A lone arginine stood among the acidic and hydrophobic side chains of the binding site on the target, a DUF2693 domain-containing protein from Gualtarvirus. The binder was a nanobody. All structures and outcomes were computed, with each verdict resting on a prediction model's interface score and none on an experiment.

Target sequence: MELTDTQYIHIRELLRATLKSDTCKVVFIKADGTERIIRCTLDFDIIPEEHYPQTNQEQIIESNDKLKRTAIRVFDVDSLGWRSFKPETVVSINGIKTKDLGIF

Starting nanobody: QVQLVESGGGLVQAGGSLRLSCAASGAISSLRYMTWFRQAPGKEREFVAAVRLSNGSTTYLPSVKGRFTISRDNAKNTVYLQMSSLKPEDTAVYYCGGTTRRSFLRPEAYDYWGQGTQVTVSS

Predicted starting complex, target first:
Amino acid sequence: MELTDTQYIHIRELLRATLKSDTCKVVFIKADGTERIIRCTLDFDIIPEEHYPQTNQEQIIESNDKLKRTAIRVFDVDSLGWRSFKPETVVSINGIKTKDLGIF
Amino acid sequence: QVQLVESGGGLVQAGGSLRLSCAASGAISSLRYMTWFRQAPGKEREFVAAVRLSNGSTTYLPSVKGRFTISRDNAKNTVYLQMSSLKPEDTAVYYCGGTTRRSFLRPEAYDYWGQGTQVTVSS
């Protein structure tokens, strides 16, 4: 039993907003059940221009189906490359557990 | 109002080691990152390693990770770059930079620079 659609939307929005403000430490659970820790960001003042994604395709996907539970693409500062994770698999961001982000 | 002074560069054979130092003075309490960049002839200034001064977290260019270690001595306001397993492609002028901004990967975000120290790795 996982997140309701409302909880999912709120967590996704909060994660994205936090990632746009700085480099963050995100802990999430991979498909094999193991934890992964990444230091990542969506702050384009941090991301080098050579790594900027094509934005139009991402905007089209988000506008079409907000209830489709898709991964968040983030820039991993340790590998200087893009990674992705699903919001519902996130355990914590910056040491704050997602269960503590006001999902009550 | 921040002064940065690098030292420790030199000529070394491939596989060798060097330790660079960057001493900071002046209004250093405002700095968010102290960072090493390098510039080889005909190339743009390249990020090498950064330390976030608030919590000590470090970030490395992938090609130097495992060979280079950035560290700091808070009592001396000095940042070090320990370089080992040096390769000819590490040959460059190494610059210490300081910034108050979150944009630690971008050279244009740095307000303070040292004059640089030459590292030359012979094969």

Numbering ran sequentially along each chain, without an antibody scheme. Each candidate carried replacements in the template, meaning the best nanobody up to that point.

The first candidate carried N55D, at a CDR2 position with no consistent target contact. It was predicted to be harmless but no better, and the template was kept. D55 found no partner either, and the loss of a salt bridge between binder R52 and target D22 had no evident cost.

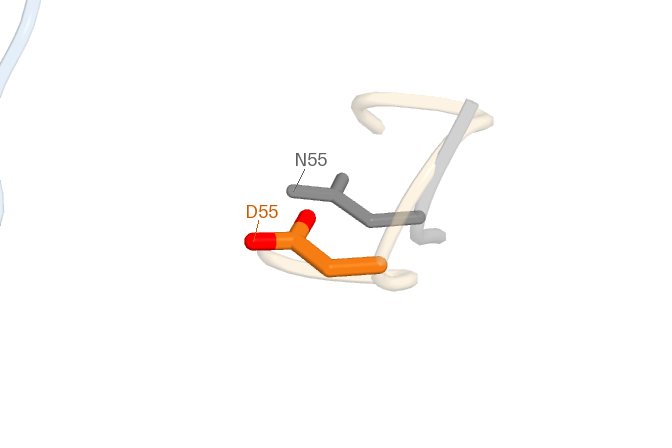
N55D is shown with the old side chain gray and the new one orange; target residues, blue in close-ups, are too distant to appear here. Dashes in these pictures mark polar contacts in a single prediction; the discussion ignores those that don't recur across predictions.

S57D, S103E and L105V came together. S57 in CDR2 had grazed target R39; in CDR3, S103 had hydrogen-bonded to the backbone of target D45, and L105 had rested on target P48 and L80. The candidate ranked far worse, and the model could not place it reliably. A glutamate beside D45 may have been repelled, or valine may have fallen short of the hydrophobic patch.

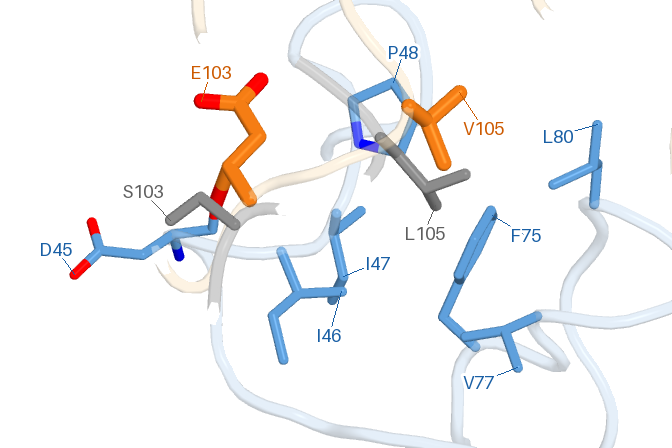
L105V and S103E are shown with target D45, I46, P48, V77 and L80.

The next candidate combined R32K, T59S and F104S. R32 in CDR1 had formed a salt bridge with target D22, T59 in CDR2 had hydrogen-bonded to target R39 and touched V77, and F104 in CDR3 had covered target I46 and V77. The modelled interface deteriorated sharply, leaving no dependable pose. Losing the phenyl ring was a plausible cause, although no replacement was isolated.

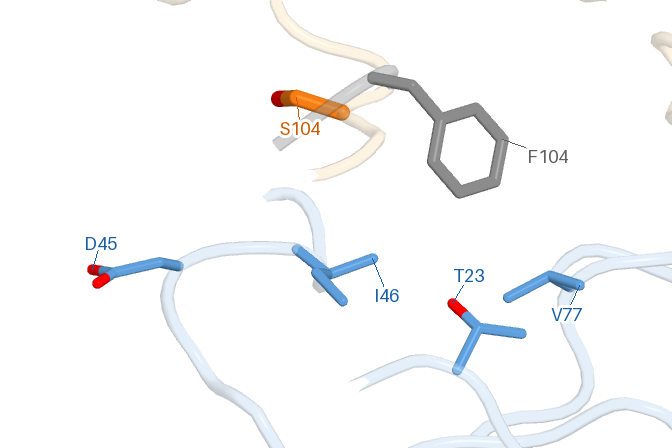
F104S is overlaid on the template's pose, near target T23, D45, I46 and V77.

T100E, R102K and E108S all lay in CDR3. Of the old residues, only R102 had steadily engaged the target, with a hydrogen bond to its S21 backbone, a salt bridge to D43 and packing against S21, D22 and I46. This candidate ranked about level and was not adopted. K102 kept the hydrogen bond, the salt bridge and the I46 contact, suggesting that another long, positive side chain could do much the same job.

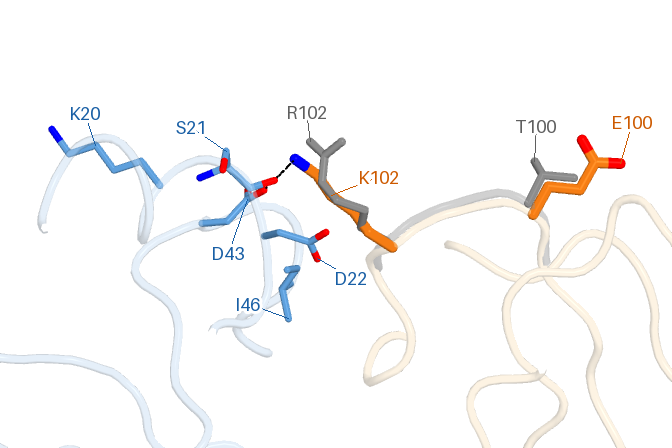
R102K and T100E are shown with target S21, D22, D43 and I46.

S57R and S103I replaced the serine at the edge of target R39 and the one bonded to the backbone of target D45. By the model, this nanobody was far less likely to bind, and its placement was uncertain. An arginine facing R39 may have been repelled, while isoleucine brought branched bulk and no hydroxyl to a close polar contact.

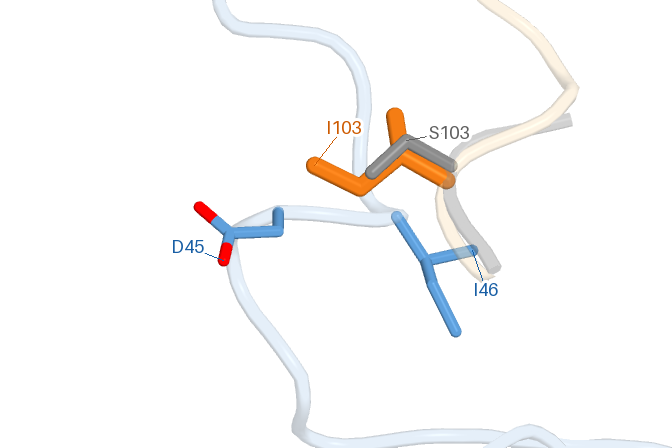
S103I is overlaid on the template's pose beside target D45 and I46.

T59I was paired with R102Y. The threonine had touched target R39 and V77, and the arginine had reached target S21, D22, D43 and I46. The pair was far inferior by the score and gave no trustworthy pose. Isoleucine could offer R39 no side-chain hydrogen bond, and tyrosine put a rigid ring where a flexible chain had been; either might have been responsible.

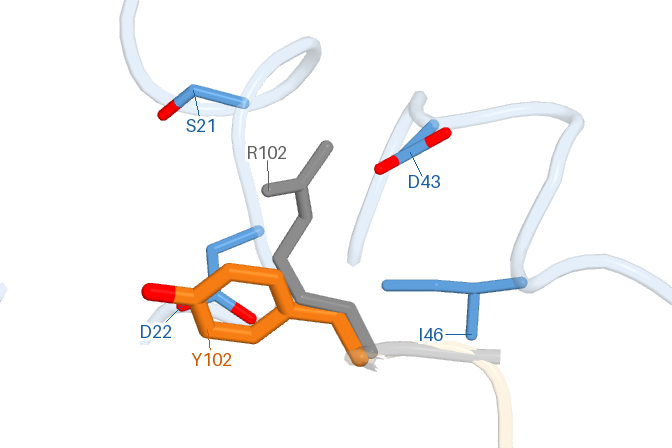
R102Y is overlaid on the template's pose among target S21, D22, D43 and I46.

R32K was then tried alone, changing the arginine that had paired with target D22. The modelled interface improved, and this candidate became the template. K32 had no regular target contact, while binder S57 gained a hydrogen bond to target R39, perhaps through a small shift in docking. The salt bridge thus looked dispensable, and the earlier failure involving R32K pointed toward T59S or F104S.

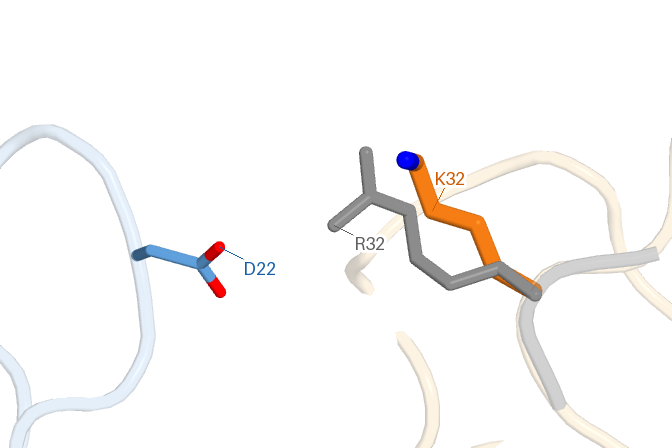
R32K is shown with target D22.

F104Y added a hydroxyl to the ring lying against target I46 and V77. It was predicted to be very harmful, with no convincing arrangement of the complex. The likely reason was that the hydrophobic patch offered the hydroxyl neither room nor a partner to make up for lost water.

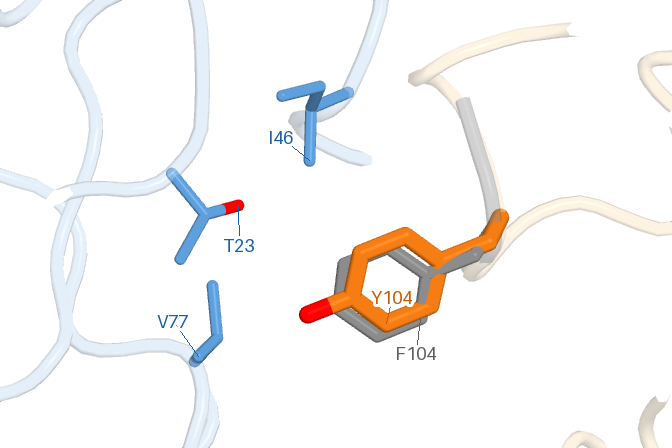
F104Y is overlaid on the template's pose with target T23, I46 and V77.

T58S, F104L and R106K followed. T58 in CDR2 had bonded to target R39 through a backbone hydrogen bond, and F104 had met target I46 and V77. R106 in CDR3 had hydrogen-bonded to target Y52 and the F44 backbone and formed a salt bridge with E49. The candidate ranked far worse and could not be docked with confidence. Each change was conservative, but leucine lacked the flat ring and lysine lacked arginine's broad fan of hydrogen-bond donors. Either loss could have mattered.

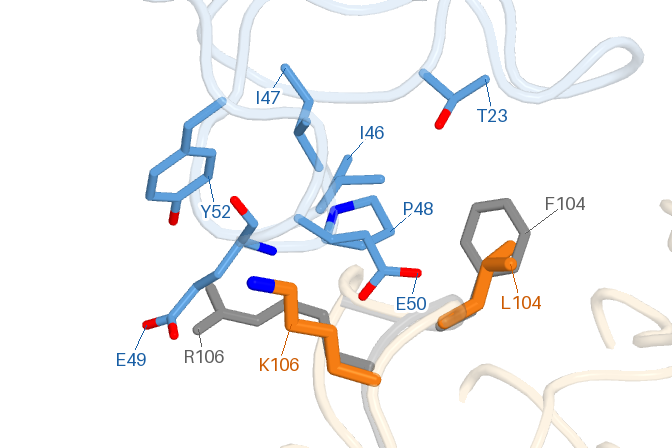
R106K and F104L are overlaid on the template's pose with target I46, I47, P48, E49 and Y52.

R102N shortened and neutralized the side chain spanning target S21, D22, D43 and I46. The candidate was about as likely to bind, by the model, and the template stayed unchanged. N102 retained only the packing against I46, so neither the D43 salt bridge nor the S21 hydrogen bond appeared essential.

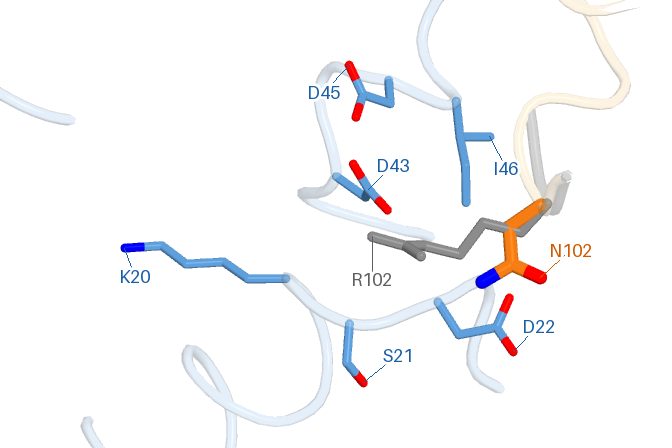
R102N is shown with target S21, D22, D43 and I46.

T58W and S103N altered two residues involved in backbone hydrogen bonds, with target R39 and D45 respectively. The modelled interface deteriorated severely, and no reliable contacts could be read. Both side chains had grown, and either might have crowded a place where the two chains ran close together.

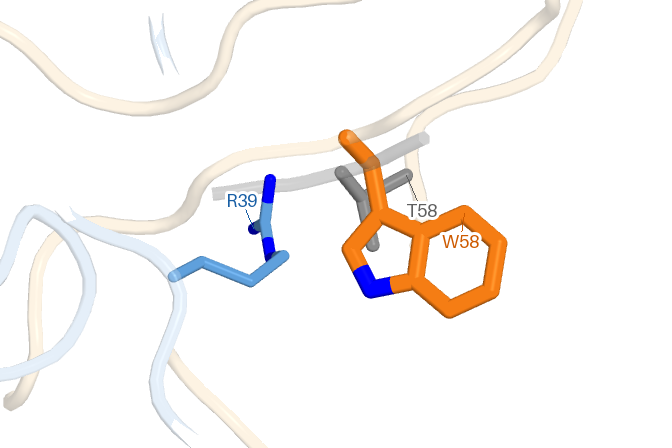
T58W is shown beside target R39.

Another candidate brought together S57I, T99N and R102K. S57 had hydrogen-bonded to target R39, T99 in CDR3 had lacked a steady partner, and R102 had contacted target S21, D22, D43 and I46. It was superior by the score, and all three replacements entered the template.

I57 lay against target R39, N99 stayed out of contact, and K102 kept the S21 bond and D22 packing. Binder S103 gained packing with target D45 and I46, while binder R106 gained a salt bridge to target D45 and lost its bond to Y52. Isoleucine may have suited the nonpolar stem of the target's arginine, but the credit could not be divided.

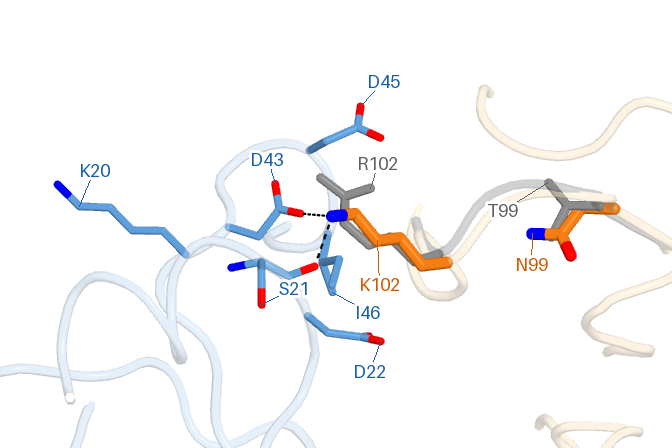
R102K and T99N are shown with target S21, D22, D43, D45 and I46.

L105D replaced the leucine nestled among target P48, V77 and L80. The model made this candidate far less likely to bind and found no settled pose. A carboxylate was probably costly to bury against three nonpolar residues, and the acidic surroundings may have added repulsion.

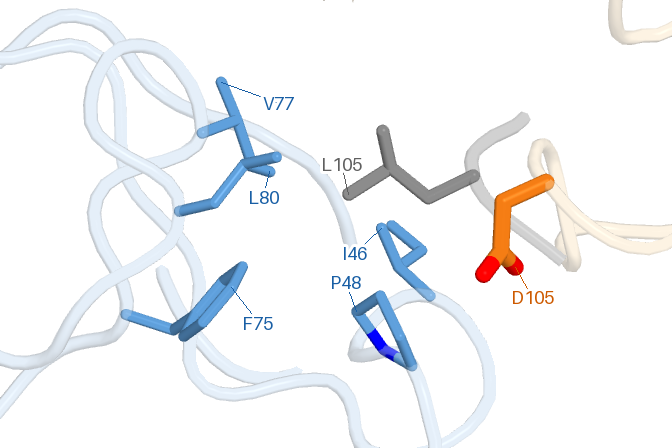
L105D is shown with target I46, P48, F75, V77 and L80.

K102N and S103N changed adjacent residues, the first touching target S21 and D22, the second bonded to the target's D45 backbone and fitted against D45 and I46. The candidate ranked far worse, with its position on the target unresolved. Asparagine at 102 had been tolerated in an earlier template, so suspicion fell on S103N, perhaps too large for the serine's place.

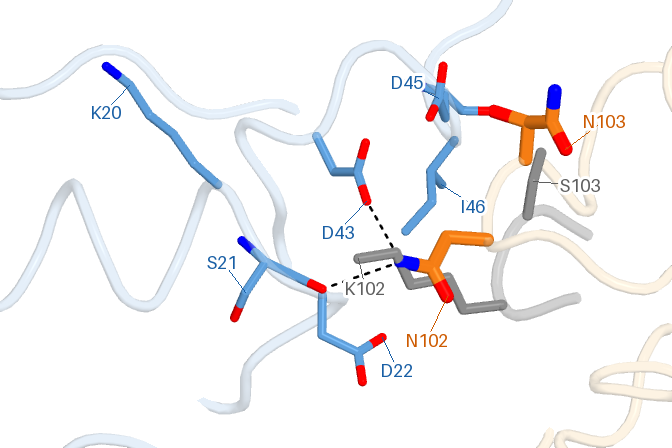
K102N and S103N are shown with target S21, D22, D43, D45 and I46.

S103A and F104G took the hydroxyl from the serine beside target D45 and I46, and the whole side chain from the phenylalanine on target I46 and V77. Together they were predicted to be very harmful, and no credible complex emerged. Lost hydrophobic packing and a floppier loop could have explained this, leaving the serine hydroxyl's own contribution unknown.

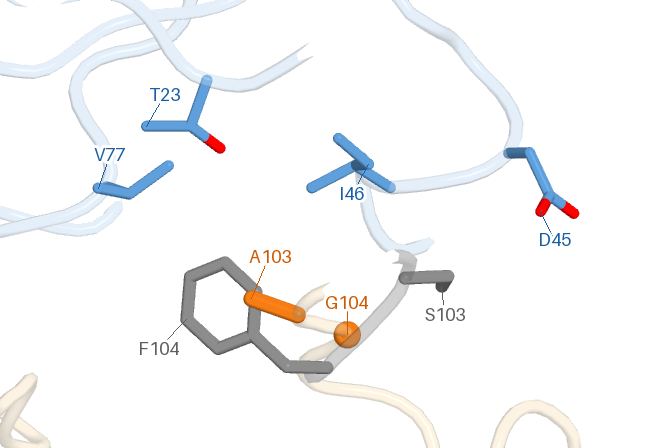
S103A and F104G are overlaid on the template's pose with target T23, D45, I46 and V77.

N55D and E108D changed two residues that had no stable contact with the target. The pair was predicted to be helpful and was carried into the template. Neither aspartate took up a contact. Binder R106 exchanged its links to target D45 for hydrogen bonds to Y52 and the I47 backbone, and binder R52 lost its salt bridge to target D22. The contacts did not clearly explain the gain, especially as N55D alone had been neutral in the starting design.

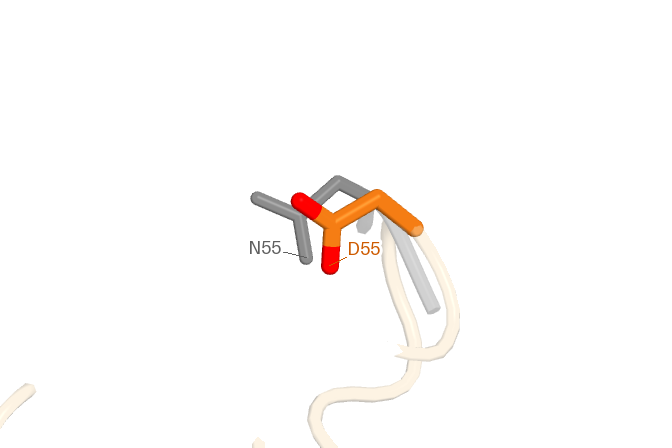
N55D is shown with no target residue near enough to draw.

I57L exchanged the isoleucine resting on target R39 for its isomer. The candidate ranked about the same, so I57 stayed. L57 also leaned on R39, and binder R106 picked up a contact with target I46. The position seemed indifferent to where this hydrophobic side chain branched.

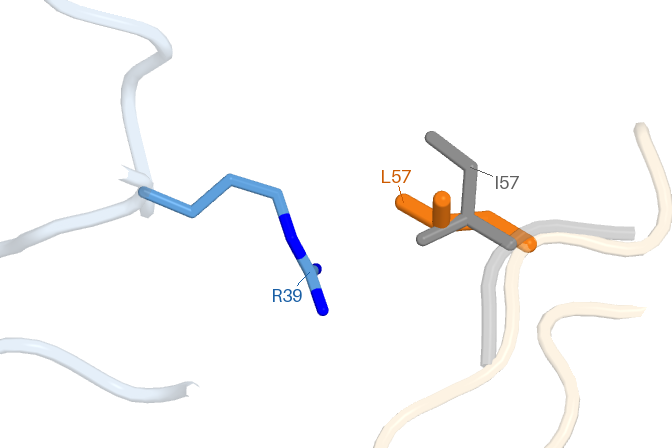
I57L is shown beside target R39.

The best design overall carried R32K, N55D, S57I, T99N, R102K and E108D. It ranked far better than the start, and its interface was predicted with confidence.

Final nanobody: QVQLVESGGGLVQAGGSLRLSCAASGAISSLKYMTWFRQAPGKEREFVAAVRLSDGITTYLPSVKGRFTISRDNAKNTVYLQMSSLKPEDTAVYYCGGNTRKSFLRPDAYDYWGQGTQVTVSS

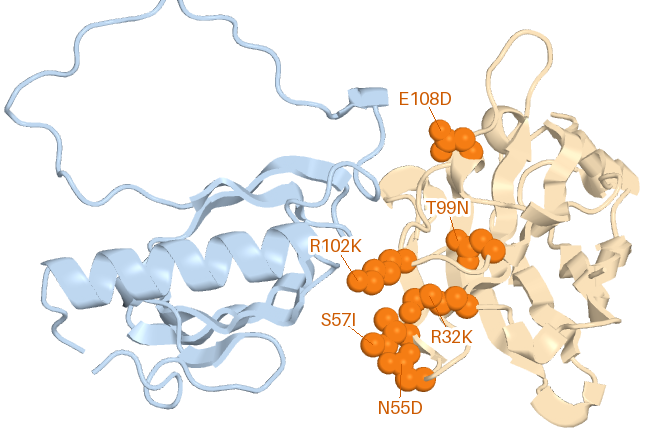
The whole final complex is shown with the target pale blue, the binder pale orange and the side chains that differ from the start as orange spheres.

The predictions favored an intact CDR3 stretch from S103 to R106: a small serine against the backbone of target D45, phenylalanine on the target's I46 and V77 patch, leucine among target P48, V77 and L80, and arginine reaching target E49, Y52 and the backbone of F44 and I47. Every candidate that altered this stretch ranked far worse, although only F104Y and L105D were tested alone. Those two argued most directly against adding polarity or charge over the hydrophobic patch.

Around target R39, the favored arrangement had binder T58 and T59 making hydrogen bonds, with isoleucine or leucine at 57, while framework P62 sat against target S79 and L80. Binder position 102 accepted arginine, lysine or asparagine, and salt bridges to target D22 were not needed. On the weaker evidence of combined replacements, the predictions also discouraged larger side chains at binder positions 58 and 103, a charge at 57 and an aromatic ring at 102.